Substitutions in a minibinder against FliT

The target is the flagellar protein FliT from Hahella.

Target sequence: MSELSVLREKIESLVREEQWHQIAAMDEIVRDVVGKALESVTDESREAVRAQLNDIQQFYATAVARMQSRQGESAQELSSMQKSYRAAKSYLDSSKL

Starting binder: SDEEEEELELARVLIALAEVLEEEEEEDEDEDEDEEERRRRREFRKEIISMIKALARLILAKLALQ

Folding the sequences together gives this model.
């Protein structure tokens, strides 16, 4: 079982258990494992590695969405997040020209 | 492909969002809130910023396998 496969299973478990603090605490490990997987990828392993990264990406997206949903019950914090998103998007749009 | 361009755009937006959220944290310290509520909000921001950054990095890593 590859190190990336072990990571995928761990992140899935932590998202299911809503252990946001533990996922955030693992950030250095996640970066190291993903970086090593990219460095060692071959033509034969590429699809498998891509599928595993896609799974981990979806678990992180789920975590972000659930955290935002809980915080979004506060109208004040929801408005702040939307303002920040619009500012970031506007910045990126101006750089495309 | 169009899907790859959309994911790249998302990753860039997520990175920019994380940077904006870090800046807002510094500006919000003087809010009229009790101490416990401020501490919980600071902790939440740190966690969600970390996850947004990780999400962007995962998208970029996946796209690099093209």
């Amino acid at each position: 079982m590859s190190e990336l496969s072990v990571l995928r299973e761990k992140i899935e478990s932590l998202v299911r258990e809503e252990q946001w603090h533990q996922i955030a605490a693992m950030d250095e490990i996640v970066r190291d494992v993903v970086g090593k997987a990219l460095e060692s990828v071959t033509d034969e392993s590429r699809e498998a590695v891509r599928a595993q990264l896609n799974d981990i990406q979806q678990f992180y997206a789920t975590a972000v969405a659930r955290m935002q949903s809980r915080q979004g019950e506060s109208a004040q914090e929801l408005s702040s997040m939307q303002k920040s998103y619009r500012a970031a998007k506007s910045y990126l749009d101006s750089s495309k020209l | 492909s169009d899907e790859e361009e959309e994911e790249l755009e998302l990753a860039r937006v997520l990175i920019a969002l994380a940077e904006v959220l870090e800046e807002e944290e510094e500006e919000d310290e003087d809010e009229d809130e009790d101490e416990e509520e401020r501490r919980r909000r600071r902790e939440f921001r740190k966690e969600i910023i970390s996850m947004i950054k990780a999400l962007a990095r995962l998208i970029l890593a996946k796209l690099a396998l093209q």

All structures and binding outcomes here are computed predictions, not measurements.

Q: In the starting binder, Met51 rests on FliT's Trp20, Ile23 and Met67, Arg57 forms a salt bridge with FliT's Asp27, and Lys62 hydrogen-bonds to FliT's Asn54 and Gln57. Does Met51Ile/Arg57Tyr/Lys62Ala make it stickier?

A: No, it is predicted to be about equally sticky, so the starting design remains the current lead. Ile51 adds FliT's Tyr60 and Tyr57 lies against FliT's Arg31 and Val34, perhaps offsetting the lost polar bonds.

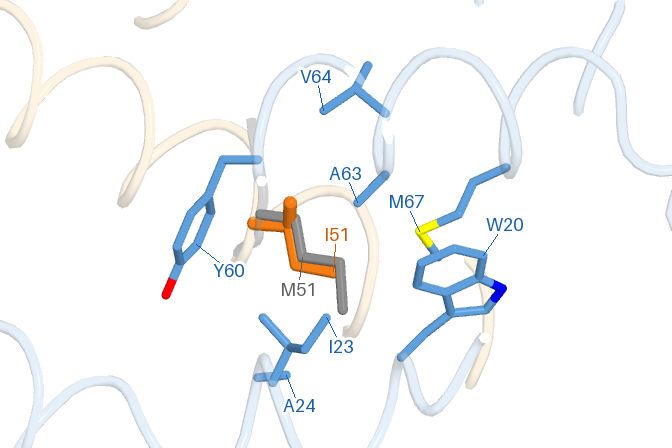
Met51Ile near FliT's Trp20, Tyr60 and Met67, with the old side chain gray, the new one orange and target residues blue. Dashes in these pictures mark polar contacts in a single prediction; the description keeps to bonds found in a majority of the models.

Q: Binder Val13 contacts FliT's Tyr85 and Leu92, and Leu21 meets FliT's Met81; binder Arg41 and Ser50 touch little or nothing. Which way does Val13Tyr/Leu21Val/Arg41His/Ser50Phe shift affinity?

A: Sharply downward, by prediction. Tyr13 trades those partners for FliT's Ser84, suggesting that the ring fits poorly where valine sat.

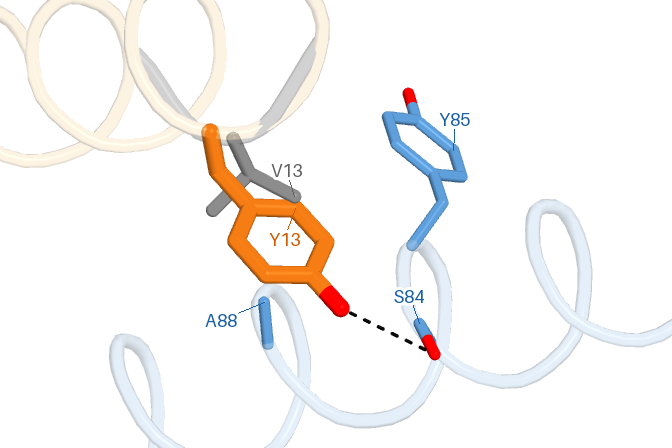
Val13Tyr near FliT's Ser84 and Tyr85, with the old binder laid onto the new pose.

Q: Binder Glu9 pairs with FliT's Lys89 and Lys96, Leu21 meets FliT's Met81, Arg41 is free, and Arg57 pairs with FliT's Asp27. Could Glu9Asp/Leu21Glu/Arg41Gln/Arg57Val cost some grip?

A: Yes, the modelled grip loosens. Binder Asp9 and Glu21 find no steady partners and Val57 only grazes the target, so lost salt bridges probably contribute.

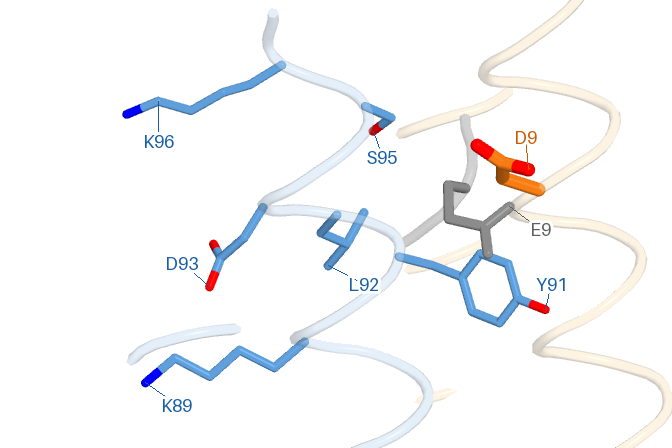
Glu9Asp near FliT's Lys89 and Lys96.

Q: Binder Ile48 and Met51 both lean on FliT's Met67, while Gln66 brushes FliT's Arg50. Is Ile48Met/Met51Ile/Gln66Ser a tighter or looser binder?

A: Tighter, as computed, and this mutant becomes the current lead. Met48 also reaches FliT's Met81, and Ile51 adds FliT's Tyr60. Fuller hydrophobic packing is the likely reason, though no substitution is tested alone.

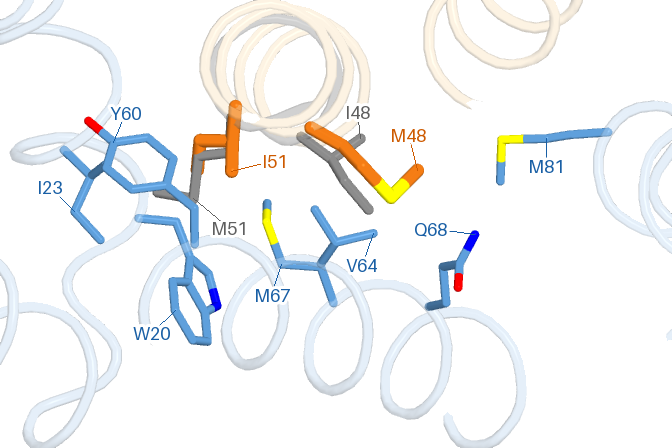
Ile48Met/Met51Ile near FliT's Tyr60, Met67 and Met81.

Q: Binder Ile51 sits against FliT's Trp20 and Tyr60, Ile52 against FliT's Val64, and Leu65 among FliT's Leu38, Val41 and Val49. Is binding lost with Ile51Leu/Ile52Leu/Leu65Ser?

A: Yes, predicted binding declines steeply. The mutant cannot be placed reliably, so its contacts are unknown. Small, polar serine may remove a hydrophobic anchor.

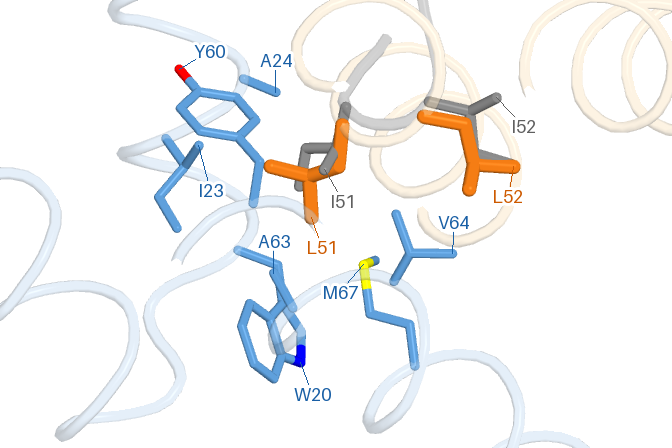
Ile51Leu/Ile52Leu laid onto the earlier design's pose, near FliT's Tyr60 and Val64.

Q: Binder Phe44 and Ile51 share FliT's Met67, Lys62 bonds to FliT's Asn54 and Gln57, and Ser66 skims FliT's Arg50. Is Phe44Gln/Ile51Leu/Lys62Met/Ser66Ala a gain, loss or wash?

A: A large predicted loss. The binder shifts, its Gln44 makes scant contact, Leu51 misses FliT's Trp20, and Met62 lacks lysine's hydrogen bonds. Both Leu51 mutants fare badly, hinting that side-chain shape matters there.

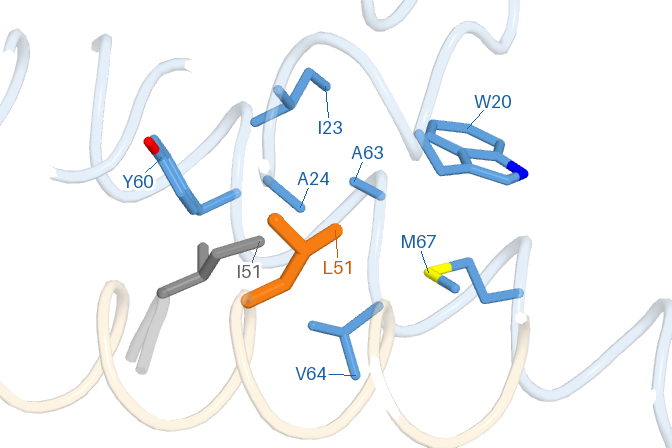
Ile51Leu near FliT's Trp20, Ala24 and Tyr60.

Q: Binder Glu24 grazes FliT's Ser80, Ala54 rests on FliT's Tyr60, and Ile59 on FliT's Gln57. Does Glu24Leu/Ala54Gly/Ile59Val make the binder stickier?

A: No, it is modelled as less sticky. Val59 keeps its partner, but Gly54 hardly reaches FliT's Tyr60. Glycine removes a packing methyl group and may also destabilize the helix.

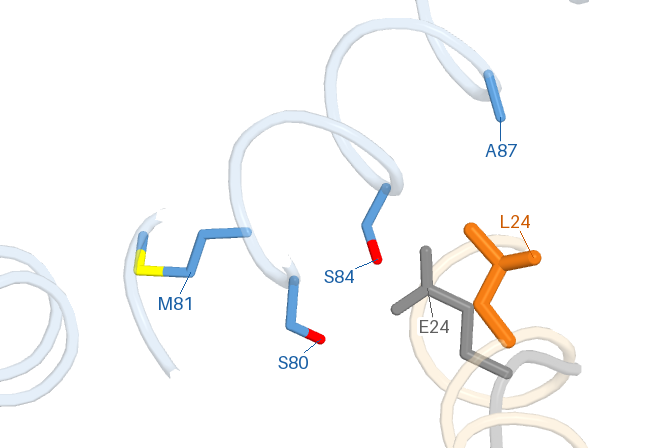
Glu24Leu near FliT's Ser80 and Ser84.

Q: Binder Asp2 and Glu37 lack steady contacts, Phe44 meets FliT's Met67 and Gln71, and Leu55 covers FliT's Gln57, Tyr60 and Ala61. Which way does Asp2Pro/Glu37Asp/Phe44Tyr/Leu55Trp move affinity?

A: Upward, by prediction, making this mutant the current lead. Tyr44 reaches FliT's Trp20 and hydrogen-bonds to the target backbone at Met67. Trp55 adds FliT's Val64 and hydrogen-bonds to FliT's Gln57. Binder Pro2 and Asp37 stay off the target, so the gain plausibly comes from the rings, each combining a broad surface with a hydrogen-bond donor.

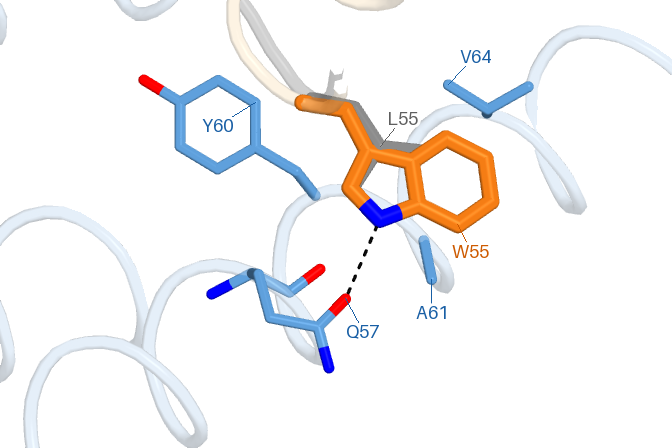
Leu55Trp near FliT's Gln57, Tyr60 and Val64.

Q: Binder Asp28 lies in a loop off the interface, Arg57 pairs with FliT's Asp27, and Ile59 touches FliT's Gln57. Could Asp28His/Arg57Pro/Ile59Met weaken the grip?

A: Yes, the computed grip loosens greatly. Met59 keeps its contact, but Pro57 loses the salt bridge and, lacking a backbone NH, probably disturbs the binder's second helix.

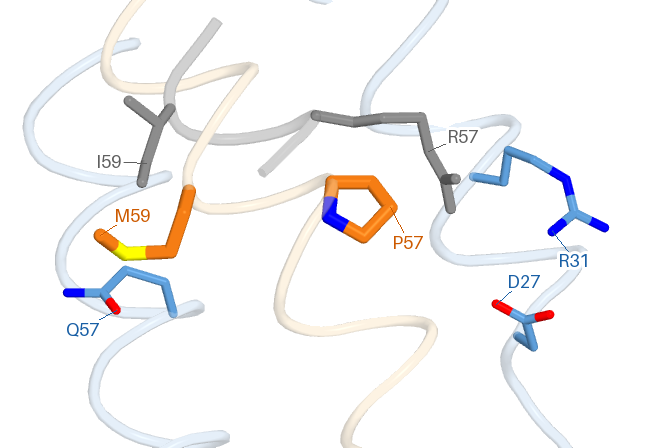
Arg57Pro/Ile59Met near FliT's Asp27, Arg31 and Gln57.

Q: Binder Asp30 is free, while Tyr44, Glu47 and Trp55 hydrogen-bond to FliT's Met67, His21 and Gln57, respectively. Is Asp30Met/Tyr44Val/Glu47Leu/Trp55Leu tighter or looser than the current lead?

A: Looser, as predicted. Binder Val44, Leu47 and Leu55 still touch the target but cannot form those bonds, suggesting that greasy contact alone is a poor replacement.

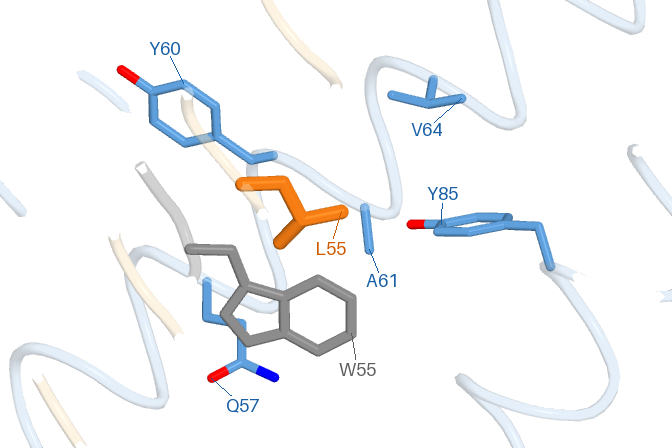
Trp55Leu near FliT's Gln57, Tyr60 and Ala61.

Q: Binder Ser50 brushes FliT's Ala24, Arg57 pairs with FliT's Asp27, and Ile59 meets FliT's Gln57. Is binding lost with Ser50Phe/Arg57Asn/Ile59Asn?

A: Yes, modelled binding falls sharply. Asn59 now hydrogen-bonds to FliT's Gln57, while binder Trp55 stops doing so and the salt bridge disappears. The new bond apparently cannot cover these losses.

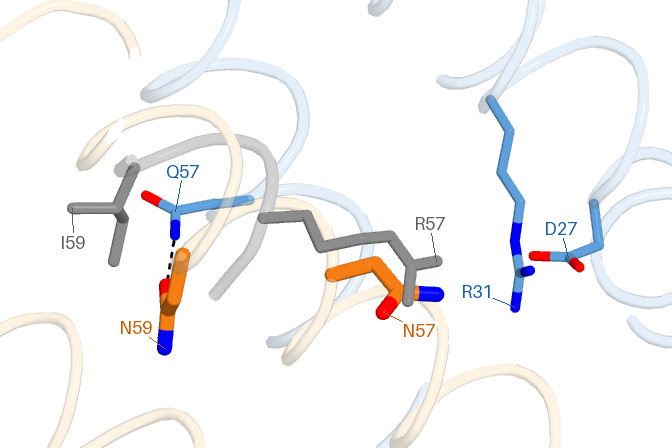
Arg57Asn/Ile59Asn near FliT's Asp27, Arg31 and Gln57.

Q: Binder Trp55 and Ile59 both contact FliT's Gln57, while binder Asp28 and Ser66 touch little or nothing. Is Asp28Leu/Trp55Lys/Ile59Tyr/Ser66Gln a gain, loss or wash?

A: A heavy computed loss. Tyr59 retains its partner, but Lys55 gives up FliT's Gln57 and Val64. A slender, charged chain probably covers this largely nonpolar patch poorly.

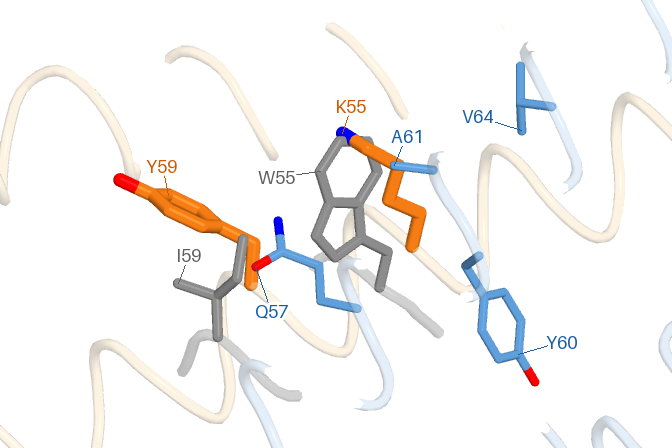
Trp55Lys/Ile59Tyr near FliT's Gln57, Tyr60 and Val64.

Q: Binder Tyr44, Ile52 and Arg57 engage FliT's Met67, Val64 and Asp27, respectively, and Leu65 nestles among FliT's Leu38, Val41 and Val49. Does Tyr44Glu/Ile52Val/Arg57Tyr/Leu65Trp make the binder stickier?

A: No, it is expected to be far less sticky. Glu44 pairs with FliT's Arg70, but Val52 makes only faint contact, Tyr57 loses the salt bridge, and Trp65 retains only FliT's Leu38. Tryptophan may be too bulky for leucine's niche.

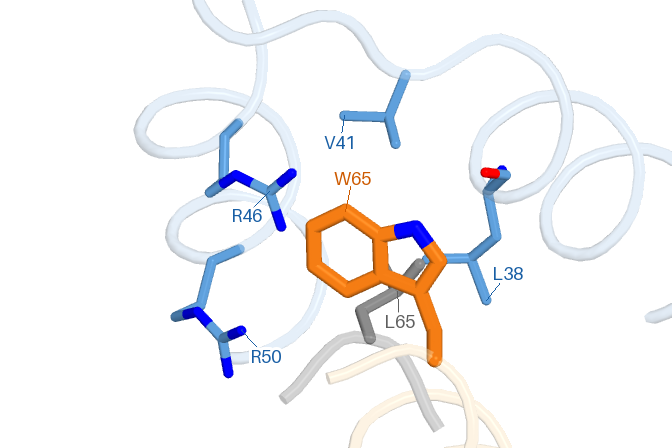
Leu65Trp near FliT's Leu38 and Val41, with the old binder laid onto the new pose.

Q: Binder Tyr44 contacts FliT's Trp20 and Met67, Ser50 skims FliT's Ala24, and Leu58 meets FliT's Ile56, Gln57 and Tyr60. Where does Tyr44Ile/Ser50Arg/Leu58Trp send affinity?

A: Downward, by prediction. Trp58 spreads onto FliT's Val30, Arg31 and Val34, but Ile44 touches only FliT's Gln71. Losing tyrosine's packing and hydrogen bond may outweigh the added surface.

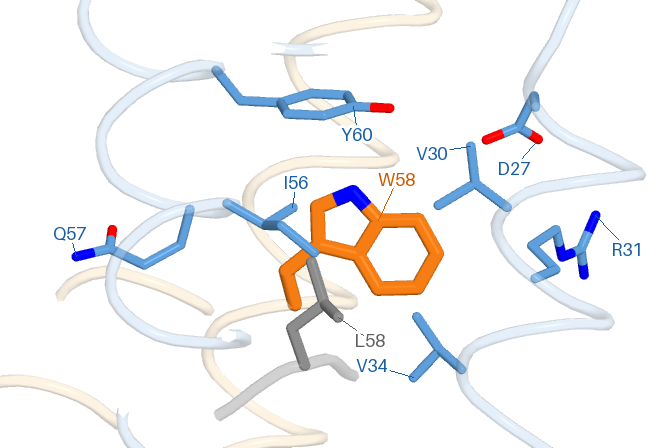
Leu58Trp near FliT's Val34, Ile56 and Tyr60.

Q: Binder Ile51 touches FliT's Trp20, Ile23 and Tyr60, and Lys62 bonds to FliT's Asn54; binder Asp30 and Ser66 are peripheral. Could Asp30Asn/Ile51Val/Lys62Arg/Ser66Glu cost some grip?

A: Yes, the predicted grip slackens. Arg62 preserves lysine's contacts, whereas Val51 loses FliT's Trp20 and Ile23, probably because it is one carbon smaller.

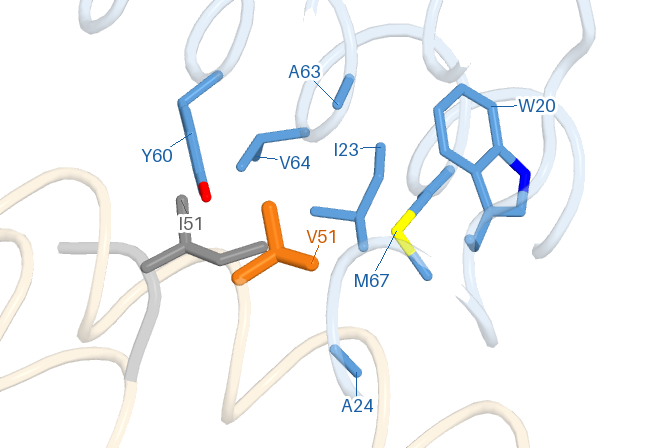
Ile51Val near FliT's Trp20, Ile23 and Tyr60.

Q: Binder Met48 meets FliT's Met67, Ser50 brushes FliT's Ala24, Ile51 reaches FliT's Trp20 and Ile23, and Ala61 grazes FliT's Val34 and Leu38. Is Met48Ile/Ser50Asn/Ile51Val/Ala61Asp tighter or looser?

A: Much looser, as modelled. Val51 again loses those partners, and binder Trp55 loses its hydrogen bonds. Asp61 presses a charge against FliT's nonpolar Val34 and Leu38, which is probably costly.

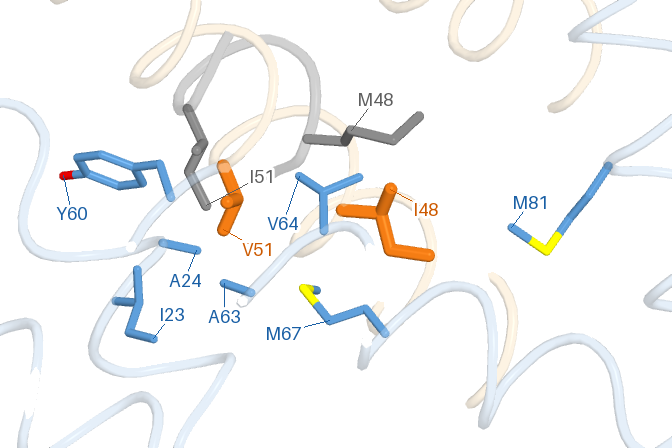
Met48Ile/Ile51Val near FliT's Tyr60, Val64 and Met67.

The best design overall carries Asp2Pro/Glu37Asp/Phe44Tyr/Ile48Met/Met51Ile/Leu55Trp/Gln66Ser. It has a confidently modelled interface and is predicted to bind better than the starting design.

Final binder: SPEEEEELELARVLIALAEVLEEEEEEDEDEDEDEEDRRRRREYRKEMISIIKAWARLILAKLALS

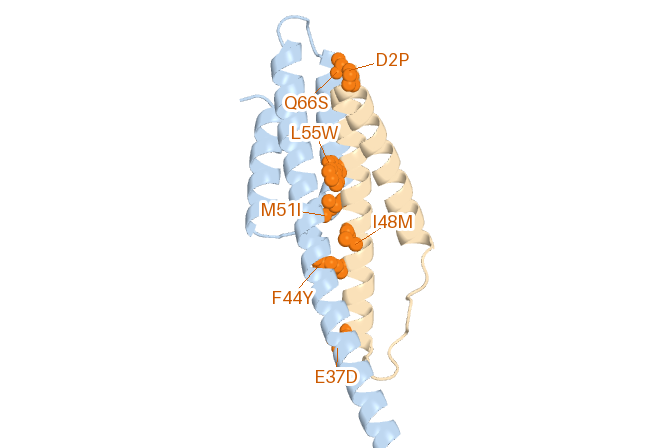
The final complex, with FliT pale blue, the binder pale orange and substituted side chains as orange spheres.

The predictions favor an interface carried by the binder's second helix, although grouped substitutions make each preference an inference. Hydrogen-bonding aromatics suit binder positions 44 and 55: tyrosine by FliT's Trp20 and Met67, and tryptophan by FliT's Gln57 and Tyr60. Binder Met48, Ile51, Ile52, Ala54, Leu58 and Ile59 supply nonpolar packing, with Leu65 anchoring the far end. Binder Glu47, Arg57 and Lys62 add polar links to FliT's His21, Asp27 and Asn54, though one mutant lacking both Arg57 and Lys62 holds level.

On the binder, the predictions disfavor proline or glycine within this helix, leucine or valine at 51, nonaromatic residues at 44, charge at 55 or 61, and serine or tryptophan at 65.